# Reading a nanobody interface, substitution by substitution

The starting design is a 114-residue nanobody that rests its three CDR loops and part of its framework against a largely helical site. Its target is a MerR family DNA-binding transcriptional regulator from Actinoplanes, or possibly one domain of it. All structures and binding outcomes here are computer predictions, not measurements.

Target sequence: MREGFPAGPAEGLFPISVVTELTGIGAHTLRGYERAGLLCPARTEGGVRRYSGDDLTTVRRVAALSGEGINLSGIRRILALEAELAALRAEIDALRAAQHAGSRKRR

Starting nanobody: QVQLQESGGGLVQAGGSLRLSCAASGSISDDYLVGWYRQAPGKQREFVAISIGEATYYAGSVKGRFTISRDNAKNTVYLQMNSLEPEDTAVYYCNVHDRFNQYWGQGTQVTVSA

Modelled complex:
Amino acid sequence: MREGFPAGPAEGLFPISVVTELTGIGAHTLRGYERAGLLCPARTEGGVRRYSGDDLTTVRRVAALSGEGINLSGIRRILALEAELAALRAEIDALRAAQHAGSRKRR
Amino acid sequence: QVQLQESGGGLVQAGGSLRLSCAASGSISDDYLVGWYRQAPGKQREFVAISIGEATYYAGSVKGRFTISRDNAKNTVYLQMNSLEPEDTAVYYCNVHDRFNQYWGQGTQVTVSA
């Protein structure tokens, strides 16, 4: 049996209409974000876009930065830096957890 | 890293109400997507409700009966469930997205008797 879910709201993947309703961002603008490399939504077997919860939060972040007057190229750089920071923080947390696990295994 | 713990489940008669709570170990921002999913025995997990900022979206089967809310000062997400039906019987899971990671709780059982 496959580990993944079929695409759809029941699986935490949402059609563009839900994204536009939740974010207020129109379909044309969302496609612009995708063309700019800011989003990579999943596709159903029929090729229909589906957006994850992470995609929805990204859309809101992009829109907020755009509202501050930052162009899409600048936004892409900001998002990339934010992702690197999050990854480094996760790595630090993992190293700290491994240190605690090692300490508990000692006498 | 954010850990989520659901509470407030239990046994209730049809027509009754329950309020589920989901306590987060870290800060929850208005920019995070918060949500509730449920899984009945032998069925796939299904979407119940989500919220981001002030916007909400509900599965059709619960719209008008369930209300998702959050209190960011308490790092807690809620699901108010009214007019419960036996079909609402399931394990309910809290879910949070912060753009980089997805977090799930362990689940809380809701059982609605006829």

Numbering runs sequentially along each chain and follows no antibody scheme.

In CDR1, Asp31 forms a salt bridge with target Arg60, and Leu33 lies against target Gly53. Framework Phe47 and CDR2's Ile50, Ala55 and Tyr57 cover a hydrophobic patch of target Phe14, Val18 and Leu22, while the binder's Ile52 meets target Thr57 and Arg60. In CDR3, His97 hydrogen-bonds to target Asp54, Arg99 pairs with target Glu82, and Phe100 rests on target Glu82, Ala83 and Ala86.

Every substitution is in the binder. Each mutant is built from and compared with the template, meaning the best design so far.

## Mutant 1

Suppose we change aspartate 31 to histidine. Would that be a predicted upgrade for binding?

Result: No, more of a wash, and the template stays. The salt bridge to target Arg60 disappears, and His31 only grazes that residue and target Thr57. The charge pair therefore seems dispensable, at least with histidine in its place.

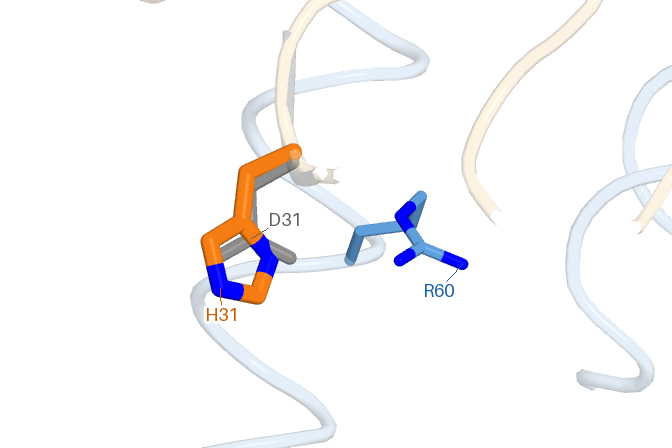
Aspartate 31 to histidine beside target Arg60, with the old side chain gray, the new one orange and the target blue, as in all the close-ups. Here and below, any dashes link polar atoms that lie close in one sampled model; a bond that most other predictions lack is treated as absent in the text.

## Mutant 2

Does aspartate 98 to asparagine make the nanobody a weaker binder in the model?

Result: Not weaker, just equivalent, so the template is kept. This CDR3 position only brushes target Thr57 before, and target Asp54 and Thr57 after. Binder Leu33 gains contact with target Leu56. A charge this peripheral apparently matters little.

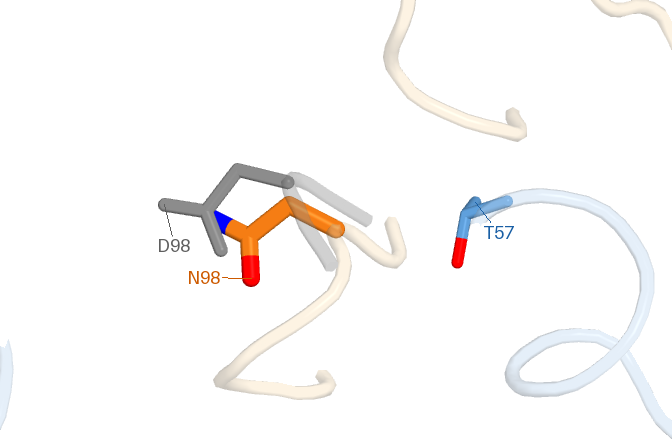
Aspartate 98 to asparagine near target Thr57.

## Mutant 3

Does aspartate 31 to arginine reduce the predicted hold on the target?

Result: Yes, the hold is reduced, and the substitution is dropped. Arg31 makes little contact with target Arg60, and a new contact between binder Trp104 and target Phe5 does not compensate. Since histidine also gives up the salt bridge, the likelier problem is a long, positive side chain facing another arginine.

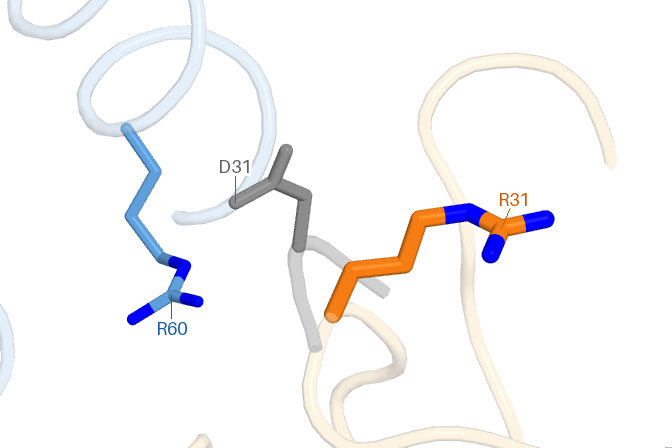
Aspartate 31 to arginine beside target Arg60.

## Mutant 4

Is predicted binding lower or higher after arginine 99 to serine?

Result: Lower, so Arg99 stays. Arginine lies along target Thr57 and Arg61 and forms a salt bridge with target Glu82, whereas serine hardly reaches Thr57. Binder Ile52 also leaves target Thr57, though Leu33 gains target Leu56. Arginine's reach and charge pairing seem to outweigh any repulsion from target Arg61.

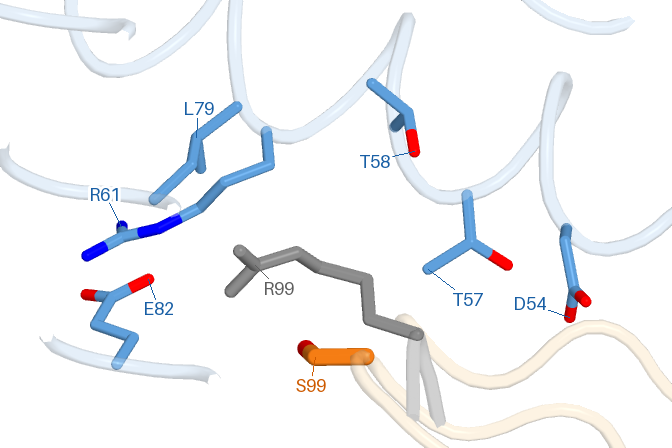
Arginine 99 to serine among target residues including Thr57, Arg61 and Glu82.

## Mutant 5

Suppose we combine aspartate 31 to isoleucine with isoleucine 52 to valine. Would the model call that an upgrade?

Result: No, a large downgrade, and neither is kept. The model cannot place the mutant reliably, so there are no new contacts to read. Isoleucine cannot form Asp31's salt bridge, and valine offers less surface to target Thr57 and Arg60, but the blame cannot be divided.

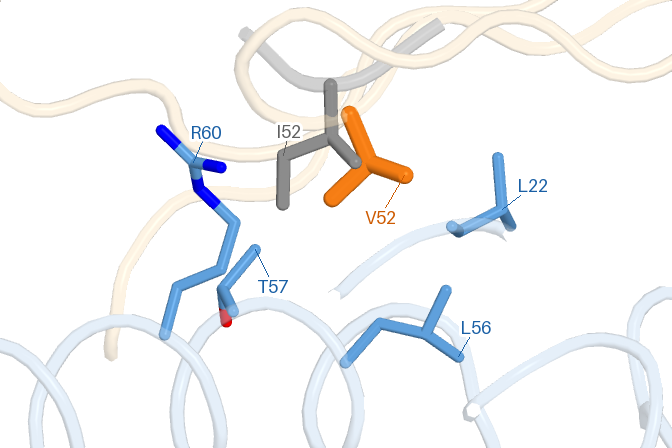
Isoleucine 52 to valine, laid onto the template's pose, with target Leu22, Leu56, Thr57 and Arg60.

## Mutant 6

Do aspartate 31 to tyrosine and aspartate 98 to asparagine together make a weaker predicted binder?

Result: Yes, much weaker, and the template stands. Tyr31 trades the salt bridge for no lasting contact, while Asn98 still skims target Thr57. Binder Ile52 loses that threonine, Leu33 gains it along with target Leu56, and binder Arg45 meets target Pro6. Asn98 alone is neutral, which casts suspicion on tyrosine or on the combination.

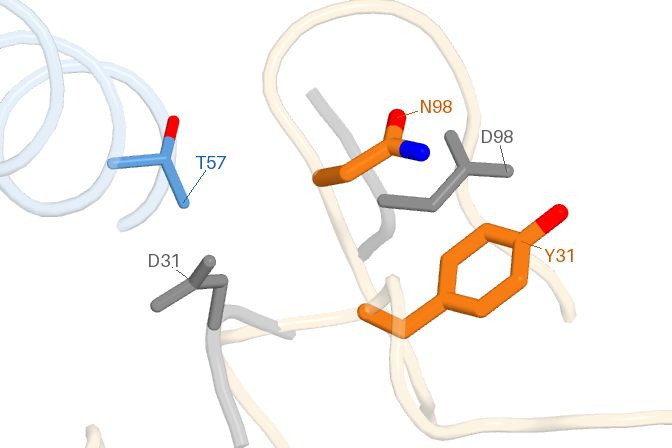
Aspartate 31 to tyrosine and aspartate 98 to asparagine, with the old binder laid onto the new pose near target Thr57.

## Mutant 7

Does isoleucine 52 to leucine loosen the modelled hold?

Result: No, the hold becomes firmer, and this mutant becomes the template. The side chain keeps target Arg60 but exchanges target Thr57 for Leu56, which binder Leu33 now contacts too. Leucine branches farther from the backbone than isoleucine, which plausibly lets it reach this more hydrophobic partner.

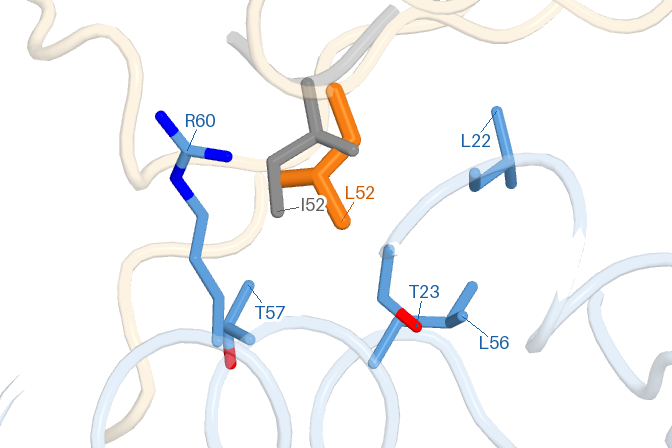
Isoleucine 52 to leucine among target Leu22, Thr23, Leu56, Thr57 and Arg60.

## Mutant 8

Is computed binding lower or higher after leucine 33 to glutamate plus alanine 55 to tryptophan?

Result: Far lower, and both are discarded. No dependable binding arrangement emerges. Glutamate puts a charge where leucine covers target Gly53 and Leu56, and tryptophan adds bulk where alanine meets target Leu22. Either could be responsible.

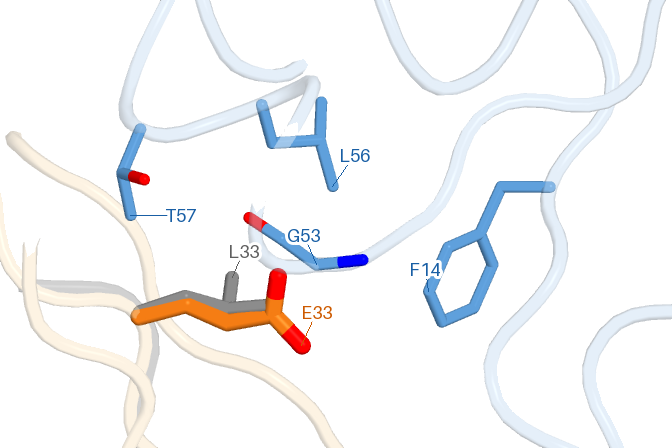
Leucine 33 to glutamate, laid onto the template's pose, with target Phe14, Gly53, Leu56 and Thr57.

## Mutant 9

Suppose we swap in phenylalanine 100 to leucine and asparagine 101 to lysine. Is an upgrade predicted?

Result: No, a downgrade, so the template is unchanged. Leu100 only skims target Glu82, Ala83 and Ala86, and Lys101 loses asparagine's faint contact with target Asp54. Binder Tyr37 and Leu52 also leave target Gly12 and Leu56, respectively. Losing the broad ring is a plausible cause, though it is not tested alone.

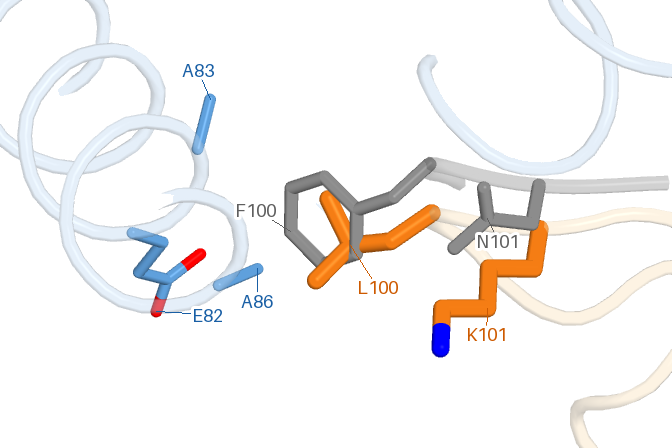
Phenylalanine 100 to leucine and asparagine 101 to lysine, with target Glu82, Ala83 and Ala86.

## Mutant 10

Do tyrosine 57 to histidine and glutamine 102 to glutamate weaken predicted binding?

Result: They strengthen it, in fact, and both enter the template. Tyr57 lies on target Val18 and Leu22. His57 keeps Val18 and adds packing and a hydrogen bond with target Glu21, which suits a polar ring at the edge of a hydrophobic patch. Position 102, in CDR3, has no stable contact either way. The contacts point toward histidine, but the pair shares the credit.

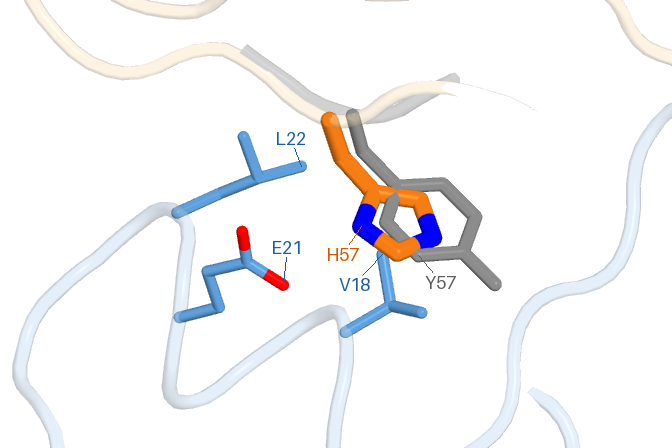
Tyrosine 57 to histidine beside target Val18, Glu21 and Leu22.

## Mutant 11

Does aspartate 31 to tyrosine, on its own, reduce the expected hold?

Result: Yes, the hold is reduced, and Asp31 remains. Aspartate both packs and pairs with target Arg60, while tyrosine finds no consistent partner. Together with the histidine and arginine mutants, this suggests that the position tolerates a compact replacement better than a long one.

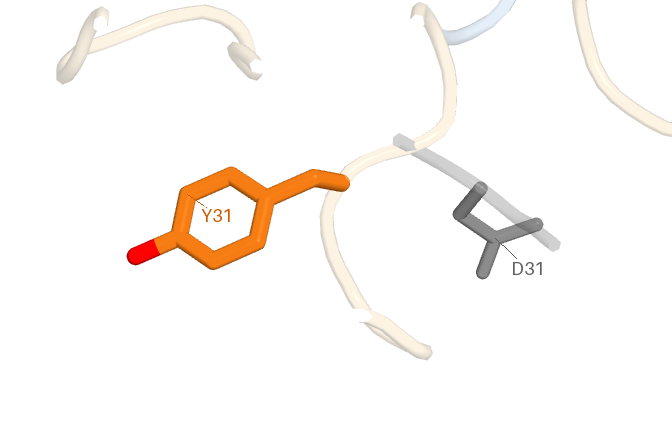
Aspartate 31 to tyrosine, with the old binder laid onto the new pose and no target residue close enough to draw.

## Mutant 12

Is modelled binding lower or higher after phenylalanine 100 to tyrosine?

Result: Lower, so Phe100 is retained. Both rings rest on target Glu82, Ala83 and Ala86, so the contacts do not explain the loss. Perhaps the added hydroxyl is poorly accommodated on this alanine-rich surface.

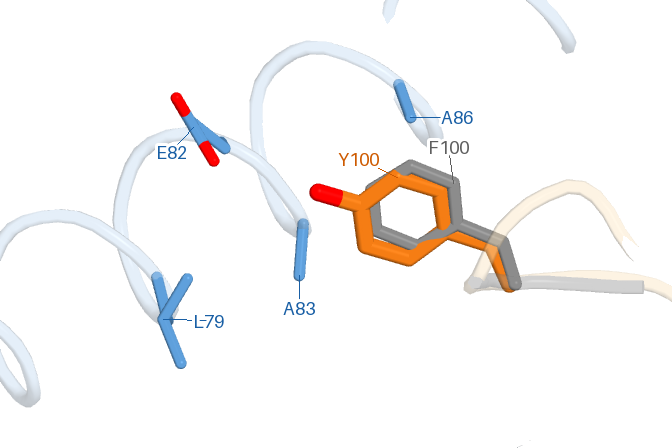
Phenylalanine 100 to tyrosine beside target Leu79, Glu82, Ala83 and Ala86.

## Mutant 13

Suppose we change tyrosine 32 to aspartate. Would that be an upgrade in the prediction?

Result: Yes, an upgrade, and Asp32 joins the template. In CDR1, Tyr32 merely grazes target Thr57, and aspartate has no persistent contact, so direct contacts cannot account for the gain. An effect on loop shape, or a longer-range attraction to the target's arginines, is only a guess.

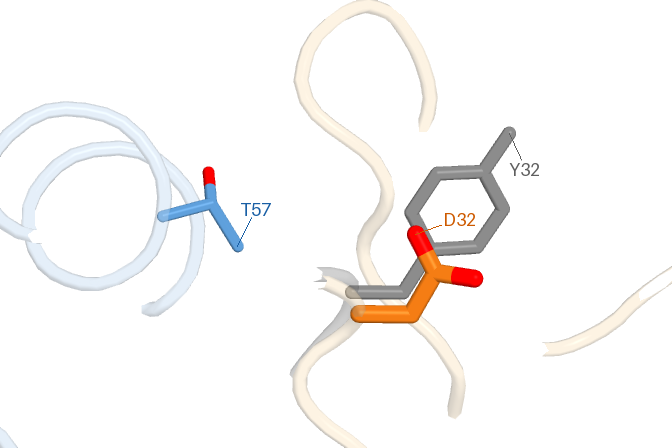
Tyrosine 32 to aspartate near target Thr57.

## Mutant 14

Does leucine 33 to tyrosine give a weaker binder in the model?

Result: Yes, far weaker, and it is set aside. Tyr33 keeps target Gly53 and Leu56 and even adds target Phe14, but binder Asp31 stops packing against target Arg60. The ring may fit only by displacing the rest of CDR1, so an extra contact need not be a gain.

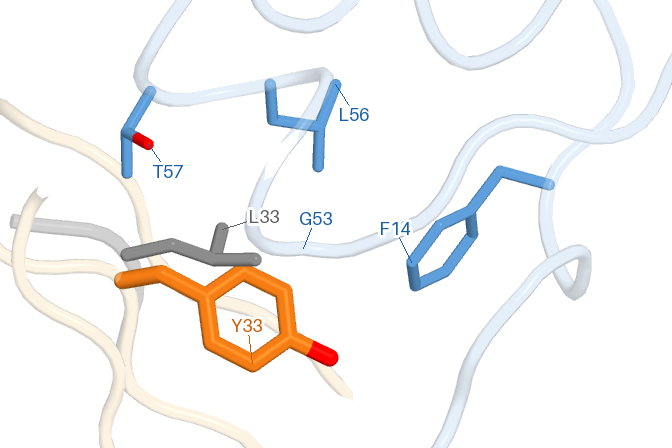
Leucine 33 to tyrosine among target Phe14, Gly53, Leu56 and Thr57.

## Mutant 15

Does leucine 33 to isoleucine reduce the computed hold?

Result: Yes, sharply, and Leu33 stays. Ile33 keeps target Gly53 and Leu56 and adds target Thr57. However, binder Asp30 loses its backbone hydrogen bond to target Arg60, Asp31 loses its packing there, and binder Tyr37 shifts from target Gly12 to Leu13. Isoleucine is the same size as leucine, so shape seems to matter as well as bulk.

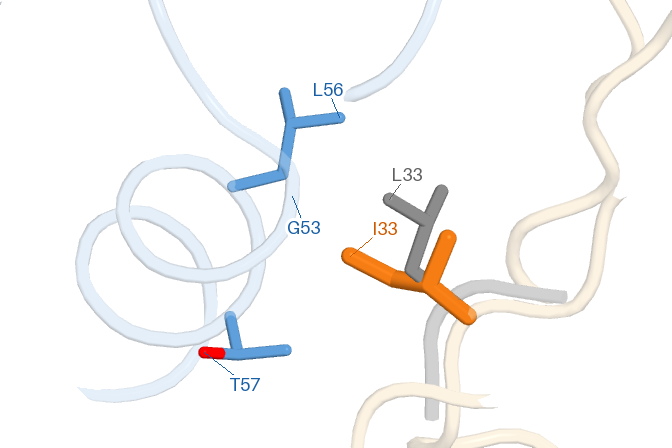
Leucine 33 to isoleucine beside target Gly53, Leu56 and Thr57.

## Mutant 16

Is predicted binding lower or higher after histidine 57 to asparagine with aspartate 98 to valine?

Result: Lower, and neither is carried forward. In this template, His57 packs against target Val18, Glu21 and Leu22. Asn57 keeps the hydrogen bond to Glu21 but packs only on Val18. Val98 stays peripheral, brushing target Asp54. Binder Leu52 loses target Leu56, and His97 loses its bond to the backbone of target Asp54. The ring's packing may matter, but valine could also contribute to the loss.

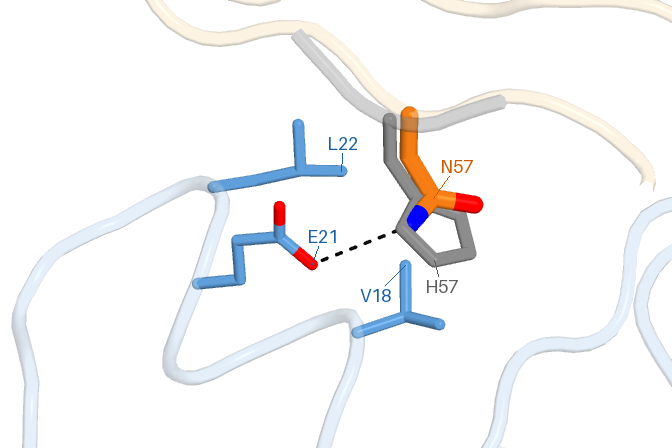
Histidine 57 to asparagine beside target Val18, Glu21 and Leu22.

## Mutant 17

Suppose we pair aspartate 30 to alanine with leucine 33 to phenylalanine. Would that be a predicted upgrade?

Result: No, a steep downgrade, and the template is kept. Phe33 still covers target Gly53 and Leu56, but position 30 loses its backbone hydrogen bond to target Arg60, and binder Asp31 loses its packing there. This echoes the disturbance of CDR1 seen with tyrosine and isoleucine at 33, although alanine may share the blame.

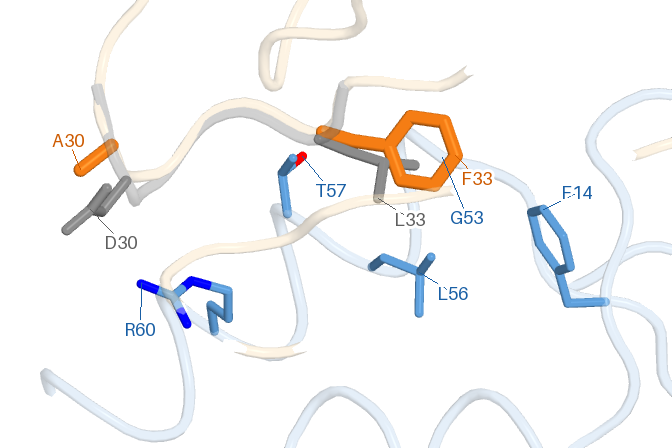
Leucine 33 to phenylalanine and aspartate 30 to alanine, with target Phe14, Gly53, Leu56, Thr57 and Arg60.

## Mutant 18

Do leucine 52 to isoleucine and arginine 99 to glutamine make a weaker modelled binder?

Result: Yes, much weaker, and both are rejected. Ile52 keeps target Arg60 but loses target Leu22 and Leu56. Gln99 replaces the salt bridge to target Glu82 with a hydrogen bond and gives up target Thr57 and Arg61. The binder's Asp30 bond and Asp31 packing at target Arg60 also go, as does His57's packing on target Glu21, while binder Glu102 gains target Pro9. Earlier mutants favor both Leu52 and Arg99, so both substitutions probably cost something.

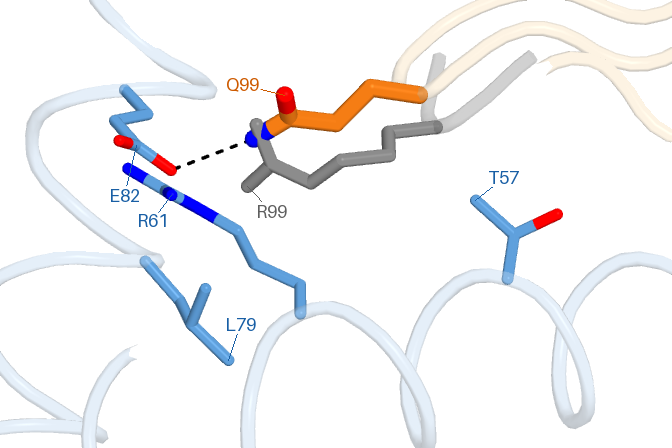
Arginine 99 to glutamine among target Thr57, Arg61, Leu79 and Glu82.

## The final design

The best design overall is mutant 13, which has a confidently modelled interface and is predicted to bind far better than the start. It carries tyrosine 32 to aspartate, isoleucine 52 to leucine, tyrosine 57 to histidine and glutamine 102 to glutamate.

Final sequence: QVQLQESGGGLVQAGGSLRLSCAASGSISDDDLVGWYRQAPGKQREFVAISLGEATHYAGSVKGRFTISRDNAKNTVYLQMNSLEPEDTAVYYCNVHDRFNEYWGQGTQVTVSA

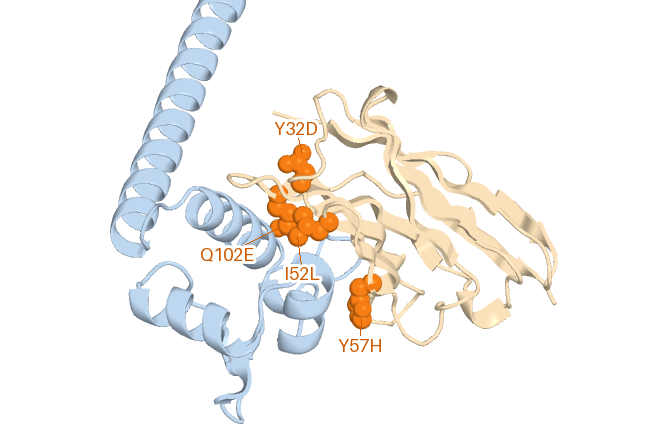
The whole final complex, with the target pale blue, the binder pale orange and the side chains that differ from the start as orange spheres.

## What this target wants

The predictions favor leucine at binder positions 33 and 52, both against target Leu56. Even isoleucine does worse at either, and rings at 33 fare badly. Binder Phe47, Ile50 and Ala55 cover target Phe14 and Leu22, and His97 bonds to target Asp54, though none of these is varied alone.

Around that core, the predictions favor a long, positive arginine at binder position 99 for target Glu82, and phenylalanine at 100 for target Ala83 and Ala86. Histidine at 57 appears to suit target Glu21, although its gain comes together with Glu102. Aspartate at 31 pairs with target Arg60, with histidine an equal alternative, and aspartate at 32 helps for reasons the contacts leave open.

The predictions argue against arginine or tyrosine at binder position 31, a shorter neutral side chain at 99, a hydroxyl on the ring at 100, and substitutions that gain a local contact while loosening CDR1 from target Arg60.